# Side-chain swaps in a nanobody against a Mut7-C RNAse domain-containing protein

The target is the Mut7-C RNAse domain-containing protein from a Deltaproteobacteria bacterium.

Target sequence: MKALNFPGSALAARGGILCARGKDLAGMSEDRDEPHGEPRFILDGSLGKLARNLRMFGLDAELMDRPLKDILFRASREKRWVLTRRTEARRLKSCAVPVMEIRDDNPESQLIQVLRNLSEPVGSSKWFWRCLVCNAMLKELLRQEAVSRVPEHVAHSHENFRHCPKCGRIYWPGSHRENMLKSMERWAKEAWGSG

Starting nanobody, numbered sequentially along the chain: QVQLVESGGGLVQAGGSLRLSCAASRRFTFGPIMAWFRQAPGKEREFVAKILYNAGDTTYGDSVKGRFTISRDKGKNTVYLQMDSLKPEDTAVYYCAANYNTFGGGDPDDYDYWGQGTQVTVSS

Backbone model:
Amino acid sequence: MKALNFPGSALAARGGILCARGKDLAGMSEDRDEPHGEPRFILDGSLGKLARNLRMFGLDAELMDRPLKDILFRASREKRWVLTRRTEARRLKSCAVPVMEIRDDNPESQLIQVLRNLSEPVGSSKWFWRCLVCNAMLKELLRQEAVSRVPEHVAHSHENFRHCPKCGRIYWPGSHRENMLKSMERWAKEAWGSG
Amino acid sequence: QVQLVESGGGLVQAGGSLRLSCAASRRFTFGPIMAWFRQAPGKEREFVAKILYNAGDTTYGDSVKGRFTISRDKGKNTVYLQMDSLKPEDTAVYYCAANYNTFGGGDPDDYDYWGQGTQVTVSS
């Protein structure tokens, strides 16, 4: 392995080398360890719809509107796959982080690409357990705690609420969730259906 | 860190077949690209085939297209290279490689993990 890892701007400037400066190379016997559990992602700012769609499935998908080198640095620290359309990432890939090139402009095709590269389908028990906006795991919210925080007709029509502990958004199984479910079932069939 | 171990090499007559295996030391939960390269004496490593391990998509080098088939068995963490219609020119050490960056393809410098290689010798 070529093990030149450079945090910061020098990392982004060296084609094929994301390597540490000087002595860092000698101290790093590192592979980029494949995560043992469910994969975690970080996406460049152009992939906002993809990030949201991954979160609908319950996948950990951070969105970061920053230069690629900053994204790669964070991905290395948090052990995330970088999902990007920026082809310069090929030159920067080698030493620190796994990177997937997102090939299509269409957000649904982008999602299918990612889902097909999972080793297992994402079970429906994981769907809708992640905040679509801030990526935090959702928590159950009792109806009585939701009553003052949602429109009155929603509080009377639904019993199962979830909330984001980071941003405060509240989610419930309304018509928006039903529409997302229809799309997700179609996407799941395309990604993991009979092969 | 993943380790890759090739097996299945050997001596075979021209026109014959061999199947190479590449066992990975752990399961891949996402990605990667897995590939076969080969290196004949006095030559640089040559791309043979690659597979998107979980998705299944394959690509072949021009010199082997139609004769070689790359595949995998996710239950065994193993990639295969089925080599048919072998020629003396296919004589080489065959290497399994893995890359967690999906931009690459045929360039050995794109691959971070390598097996030790297995010798294939095709006699006239």

All structures and outcomes described here are model predictions rather than experimental measurements.

## The flanks of CDR1 and CDR3

The first variant combines R27S in CDR1 with Y113R at the end of CDR3, and is computed to be strongly favorable. Binder Arg27 forms a salt bridge with target Glu120, which the short Ser27 gives up without finding another partner. Binder Tyr113 has no stable contact, and Arg113 only grazes target Ser29. These contacts do not explain the gain, and neither swap can be credited alone. Both are carried forward into the parent sequence.

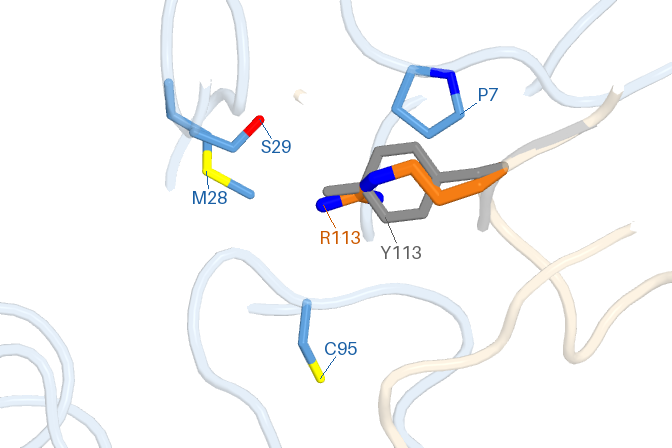
Y113R, with the old binder overlaid on the new pose, showing the old side chain in gray, the new one in orange, and target Pro7, Met28, Ser29 and Cys95 in blue. Here and below, any dashes link polar atoms that lie close in one sampled model; only those that persist from model to model count as bonds in the text.

## CDR1 and its neighboring loops

T29Q in CDR1 and Y100K in CDR3 are together expected to hurt severely. In the parent sequence, binder Thr29 makes a backbone hydrogen bond with target Ser119, while binder Tyr100 rests against target Trp81 and Pro98 and pairs with the backbone of Val99. The variant cannot be placed reliably on the target. A flexible, charged lysine is plausibly a poor substitute for a ring on this nonpolar surface, although the glutamine may also contribute.

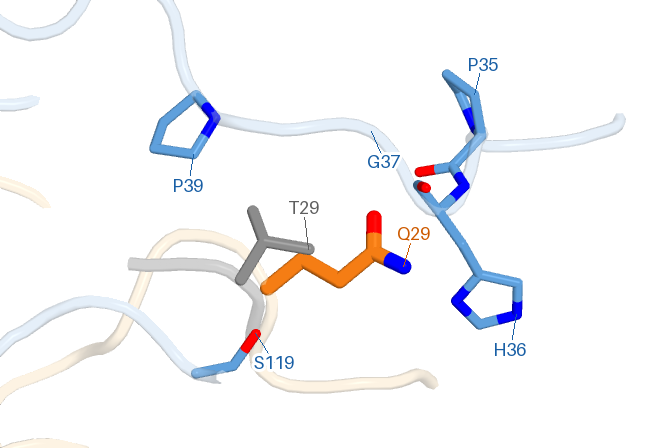
T29Q, overlaid on the parent pose, near target Gly37, Pro39 and Ser119.

Pairing G31K in CDR1 with D57N in CDR2 is computed to be highly unfavorable. Binder Gly31 normally bonds backbone to backbone with target Asn117, and binder Asp57 forms a salt bridge with target Arg116. No dependable binding mode emerges for the variant. Lysine may crowd a close approach that glycine permits, and asparagine lacks the charge that complements the arginine.

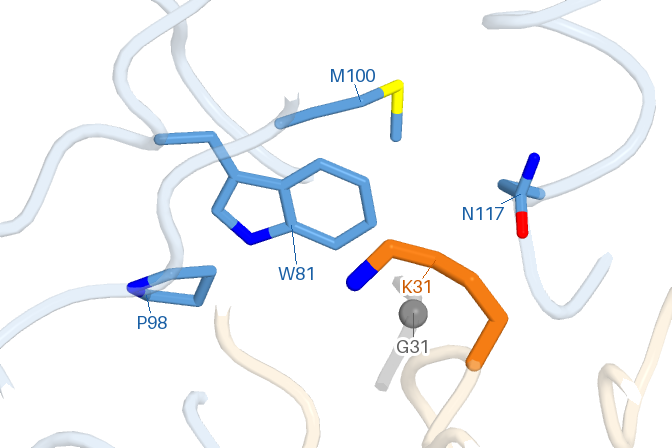
G31K beside target Trp81, Pro98, Met100 and Asn117.

With T29Q and F30L side by side in CDR1, the next variant is expected to hurt greatly. Binder Phe30 sits in a largely hydrophobic pocket formed by target Pro39, Phe41, Trp81, Met100, Val114, Asn117 and Leu118. Leucine keeps the nonpolar character but may underfill this space, and glutamine could disturb the adjacent backbone bond to target Ser119. The modelled complex is too uncertain to distinguish these explanations.

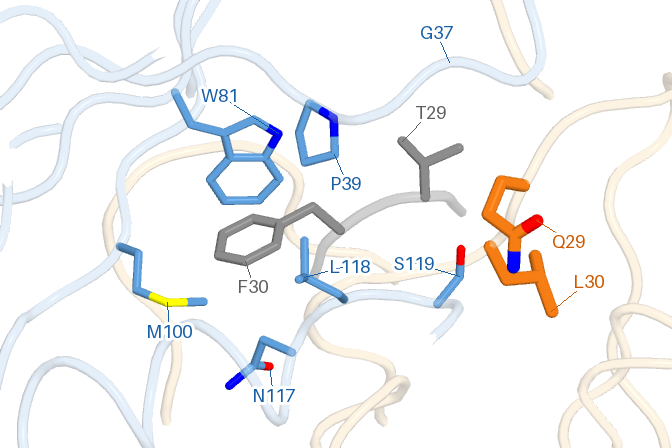
F30L and T29Q, overlaid on the parent pose, with target Pro39, Trp81, Met100, Leu118 and Ser119.

Two aromatic swaps, F30W in CDR1 and F103Y in CDR3, are computed to be very unfavorable. Binder Trp30 stays in the pocket, but leaves target Pro39 and reaches Leu83 and Pro98. Binder Tyr103 gains hydrogen bonds to the backbones of target Ala89 and Leu92, while losing the phenylalanine's packing against Thr84, Val99 and Glu101. The nanobody shifts, gaining a salt bridge to target Lys93 and losing one to Glu34. The larger side chains may force a poorer overall fit that the new polar contacts cannot offset.

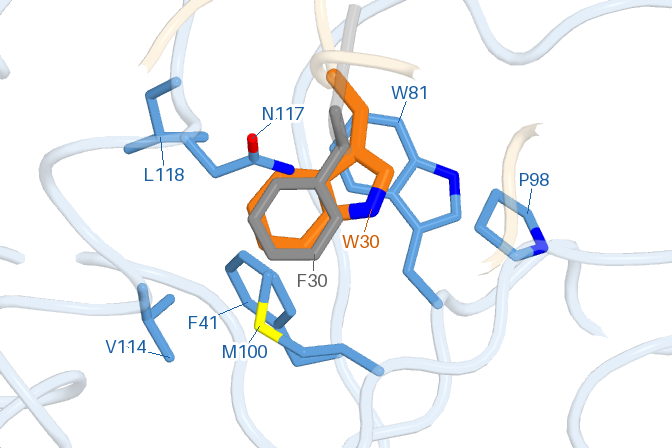
F30W among target Phe41, Trp81, Pro98, Met100, Val114, Asn117 and Leu118.

## The target strand from Val99 to Glu101

T102D and D109E, both in CDR3, are expected to hurt substantially. Binder Thr102 pairs with the backbone of target Val99, lies against Met100 and hydrogen bonds to the backbone of Glu101. Asp102 retains only a marginal contact with target Val99, and the neighboring binder Asn101 loses contacts with target Leu92 and Val99. Either acid at binder position 109 merely brushes target Lys93. The contacts therefore suggest that a carboxylate is poorly accommodated against the strand, though the two swaps are not tested apart.

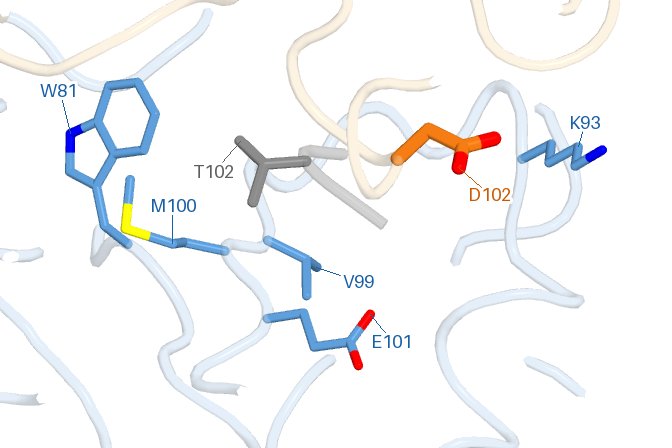
T102D alongside target Val99, Met100 and Glu101.

A variant carrying N54T in CDR2 and T102Q in CDR3 is computed to be strongly unfavorable. Binder Thr54 preserves the asparagine's contacts with target Asn117, Leu118 and Ser119, and adds a hydrogen bond to Asn117. Binder Gln102 still meets target Val99 and Met100, but bonds to Asn117 instead of Glu101. Elsewhere, binder Ala55 loses a backbone bond to target Arg116, and some packing against target Glu34 and Val99 disappears. The new hydrogen bonds may come at the cost of better-placed contacts.

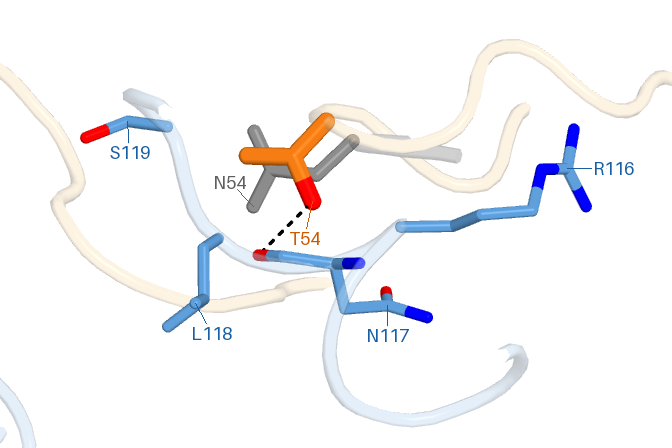
N54T next to target Arg116, Asn117, Leu118 and Ser119.

## The target loops around Glu34 and Ser119

In CDR1, the combination of R26S and T29H is expected to hurt by a wide margin. Binder Arg26 lies against target Glu34 and forms a salt bridge with it, which serine cannot do. Histidine puts a bulky ring where binder Thr29 approaches the backbone of target Ser119. Either swap could explain why the variant has no well-defined position on the target.

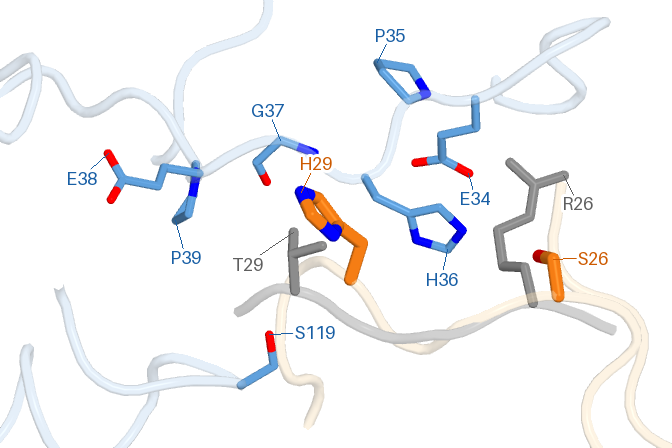
T29H and R26S, overlaid on the parent pose, with target Glu34, His36, Gly37 and Ser119.

G31E in CDR1 together with Y100R in CDR3 is computed to be highly unfavorable. The parent sequence uses these positions for the backbone bond to target Asn117 and for packing against target Trp81 and Pro98, whereas the variant yields no trustworthy arrangement. Both charges at binder position 31 now accompany large losses, as do both basic residues at position 100. This is consistent with a need for glycine at one site and a ring at the other, although each observation involves a second swap.

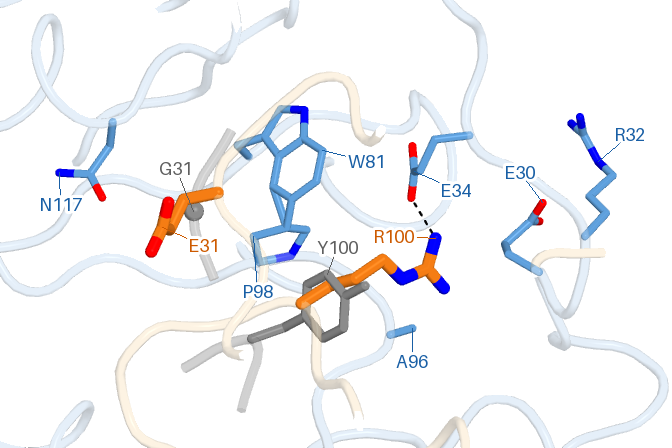
Y100R and G31E near target Arg32, Glu34, Trp81, Pro98 and Asn117.

S27R restores the starting residue in CDR1 while Y53W enlarges a ring in CDR2, and the pair is expected to hurt severely. Neither Ser27 nor Tyr53 of the binder has a lasting target contact, yet the variant no longer settles into a credible complex. The contacts offer no explanation, and an effect on loop shape is only a possibility.

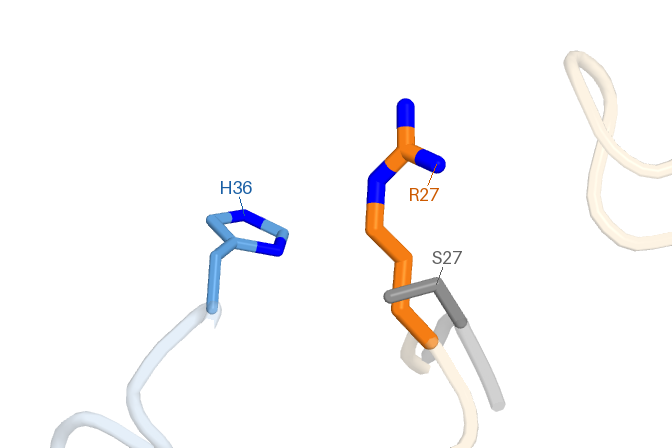
S27R, overlaid on the parent pose, beside target His36.

## CDR3 and the adjoining surface

Introducing two tryptophans into CDR3, T102W and D109W, is computed to be very unfavorable. Binder Trp102 lies against target Met100 and Asn117 but loses the threonine's hydrogen bonds to Val99 and Glu101. Binder Trp109 makes fuller contact with target Lys93 than the aspartate does, and the nanobody moves. Added nonpolar bulk appears to be a poor exchange for close pairing with the strand.

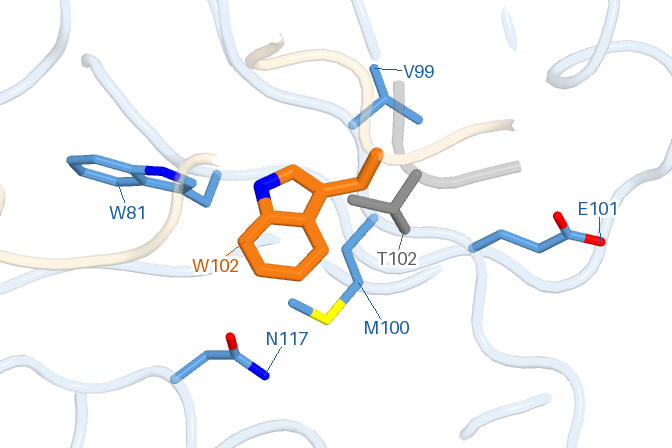
T102W with target Trp81, Val99, Met100, Glu101 and Asn117.

The CDR3 swaps N101T and Y111F are expected to hurt. Binder Asn101 hydrogen bonds to the backbones of target Ala89 and Leu92 and rests on Val99, whereas Thr101 only skims Leu92, Cys95 and Val99. Binder position 111 has no regular partner with either ring. The likelier cause is that threonine lacks the reach of the asparagine amide, though an indirect role for the tyrosine hydroxyl is not excluded.

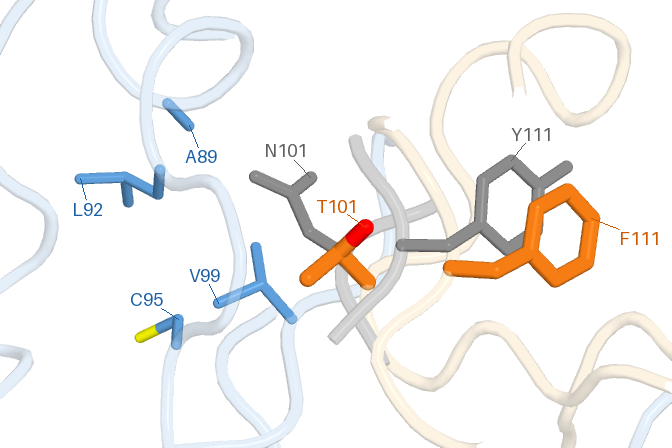
N101T and Y111F with target Ala89, Leu92, Cys95 and Val99.

When F30W in CDR1 is combined with N101W in CDR3, the result is computed to be strongly unfavorable. Binder Trp30 again trades away its contact with target Pro39, this time reaching Pro35 and Pro98. Binder Trp101 abandons the bonds to target Ala89 and Leu92 and lies against Arg32, Val97 and Pro98. The pose shifts and, despite some new contacts, binder Tyr100 loses both its packing against target Trp81 and its bond to Val99. Both Trp30 variants thus displace the nanobody, suggesting that the pocket suits a smaller ring.

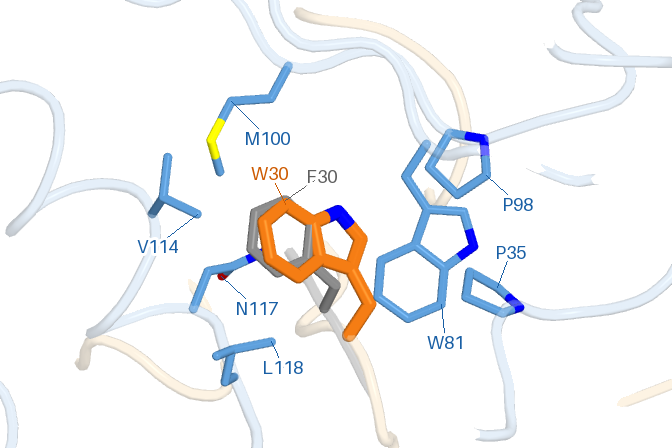
F30W among target Pro35, Trp81, Pro98, Met100, Val114, Asn117 and Leu118.

At the end of CDR3, D112R and R113P are together expected to help. Binder Asp112 contacts target Ser94, while Arg112 instead lies against target Arg32, despite their like charges. Pro113 gives up the faint contact with target Ser29. Binder Gly31 and Leu52 gain contacts with target Asn117, and binder Asn101 stops packing against target Val99. Arginines can stack through their flat guanidinium groups, and proline may stiffen the base of the loop, but neither effect is isolated. Both swaps enter the parent sequence.

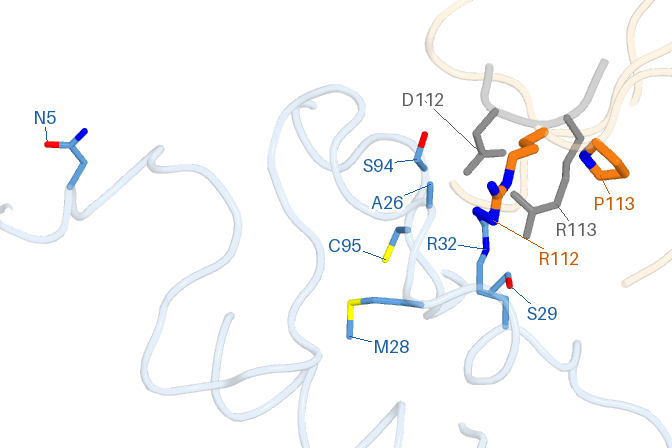
D112R and R113P near target Ser29, Arg32, Ser94 and Cys95.

Relative to this updated parent sequence, F28Y in CDR1 with T102I in CDR3 is computed to be highly unfavorable. Binder Phe28 makes only a glancing contact with target Ser119, whereas binder Thr102 engages the strand from Val99 to Glu101. Isoleucine keeps threonine's branched shape but lacks the hydroxyl that bonds to the target backbone. That loss is a plausible cause, although the variant's placement is too uncertain to confirm it.

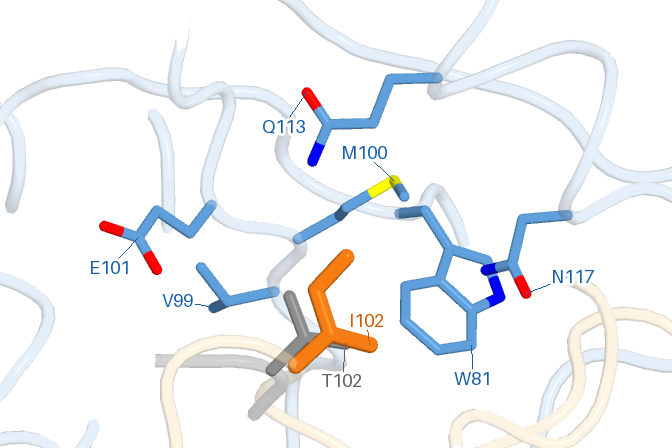
T102I, overlaid on the parent pose, with target Trp81, Val99, Met100 and Glu101.

## The interface as a whole

The best design differs from the start by R27S, D112R and Y113P. Together these swaps are computed to be strongly favorable, and the interface is predicted with confidence.

Final nanobody: QVQLVESGGGLVQAGGSLRLSCAASRSFTFGPIMAWFRQAPGKEREFVAKILYNAGDTTYGDSVKGRFTISRDKGKNTVYLQMDSLKPEDTAVYYCAANYNTFGGGDPDDYRPWGQGTQVTVSS

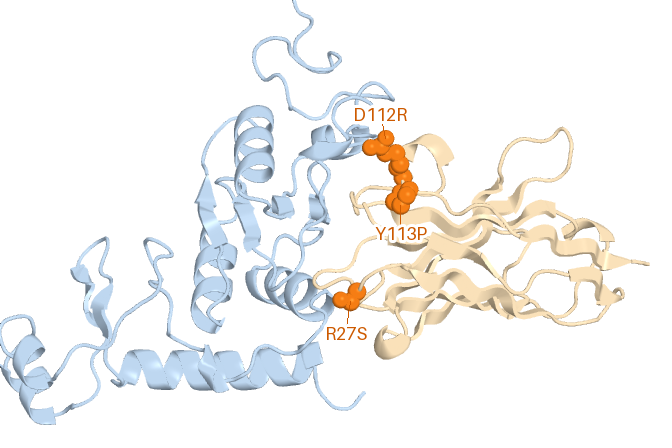
The final complex, with the target in pale blue, the binder in pale orange and the side chains that differ from the start as orange spheres.

The predictions favor a binder built around three aromatic residues: Phe30 in the pocket lined by target Phe41, Trp81, Met100 and Leu118, Tyr100 against target Trp81 and Pro98, and Phe103 against target Ala89, Arg90 and Val99. Around them, compact residues bond to the target backbone. Binder Thr29, Gly31 and Asn54 engage the stretch from Asn117 to Ser119, binder Asn101 reaches Ala89 and Leu92, and binder Thr102 follows the strand from Val99 to Glu101. Salt bridges complete the modelled interface, joining binder Arg26 to target Glu34, binder Asp57 to target Arg116, and binder Asp107 and Asp110 to target Lys93.

Because every variant carries two swaps, preferences at single positions remain inferences. The predictions argue against resizing binder Phe30, enlarging Thr29, placing charge at positions 31 or 100, or replacing Asn101 or Thr102, even where a swap adds new contacts. They favor keeping this core intact and refining its edges, with serine at binder position 27, arginine at 112 and proline at 113.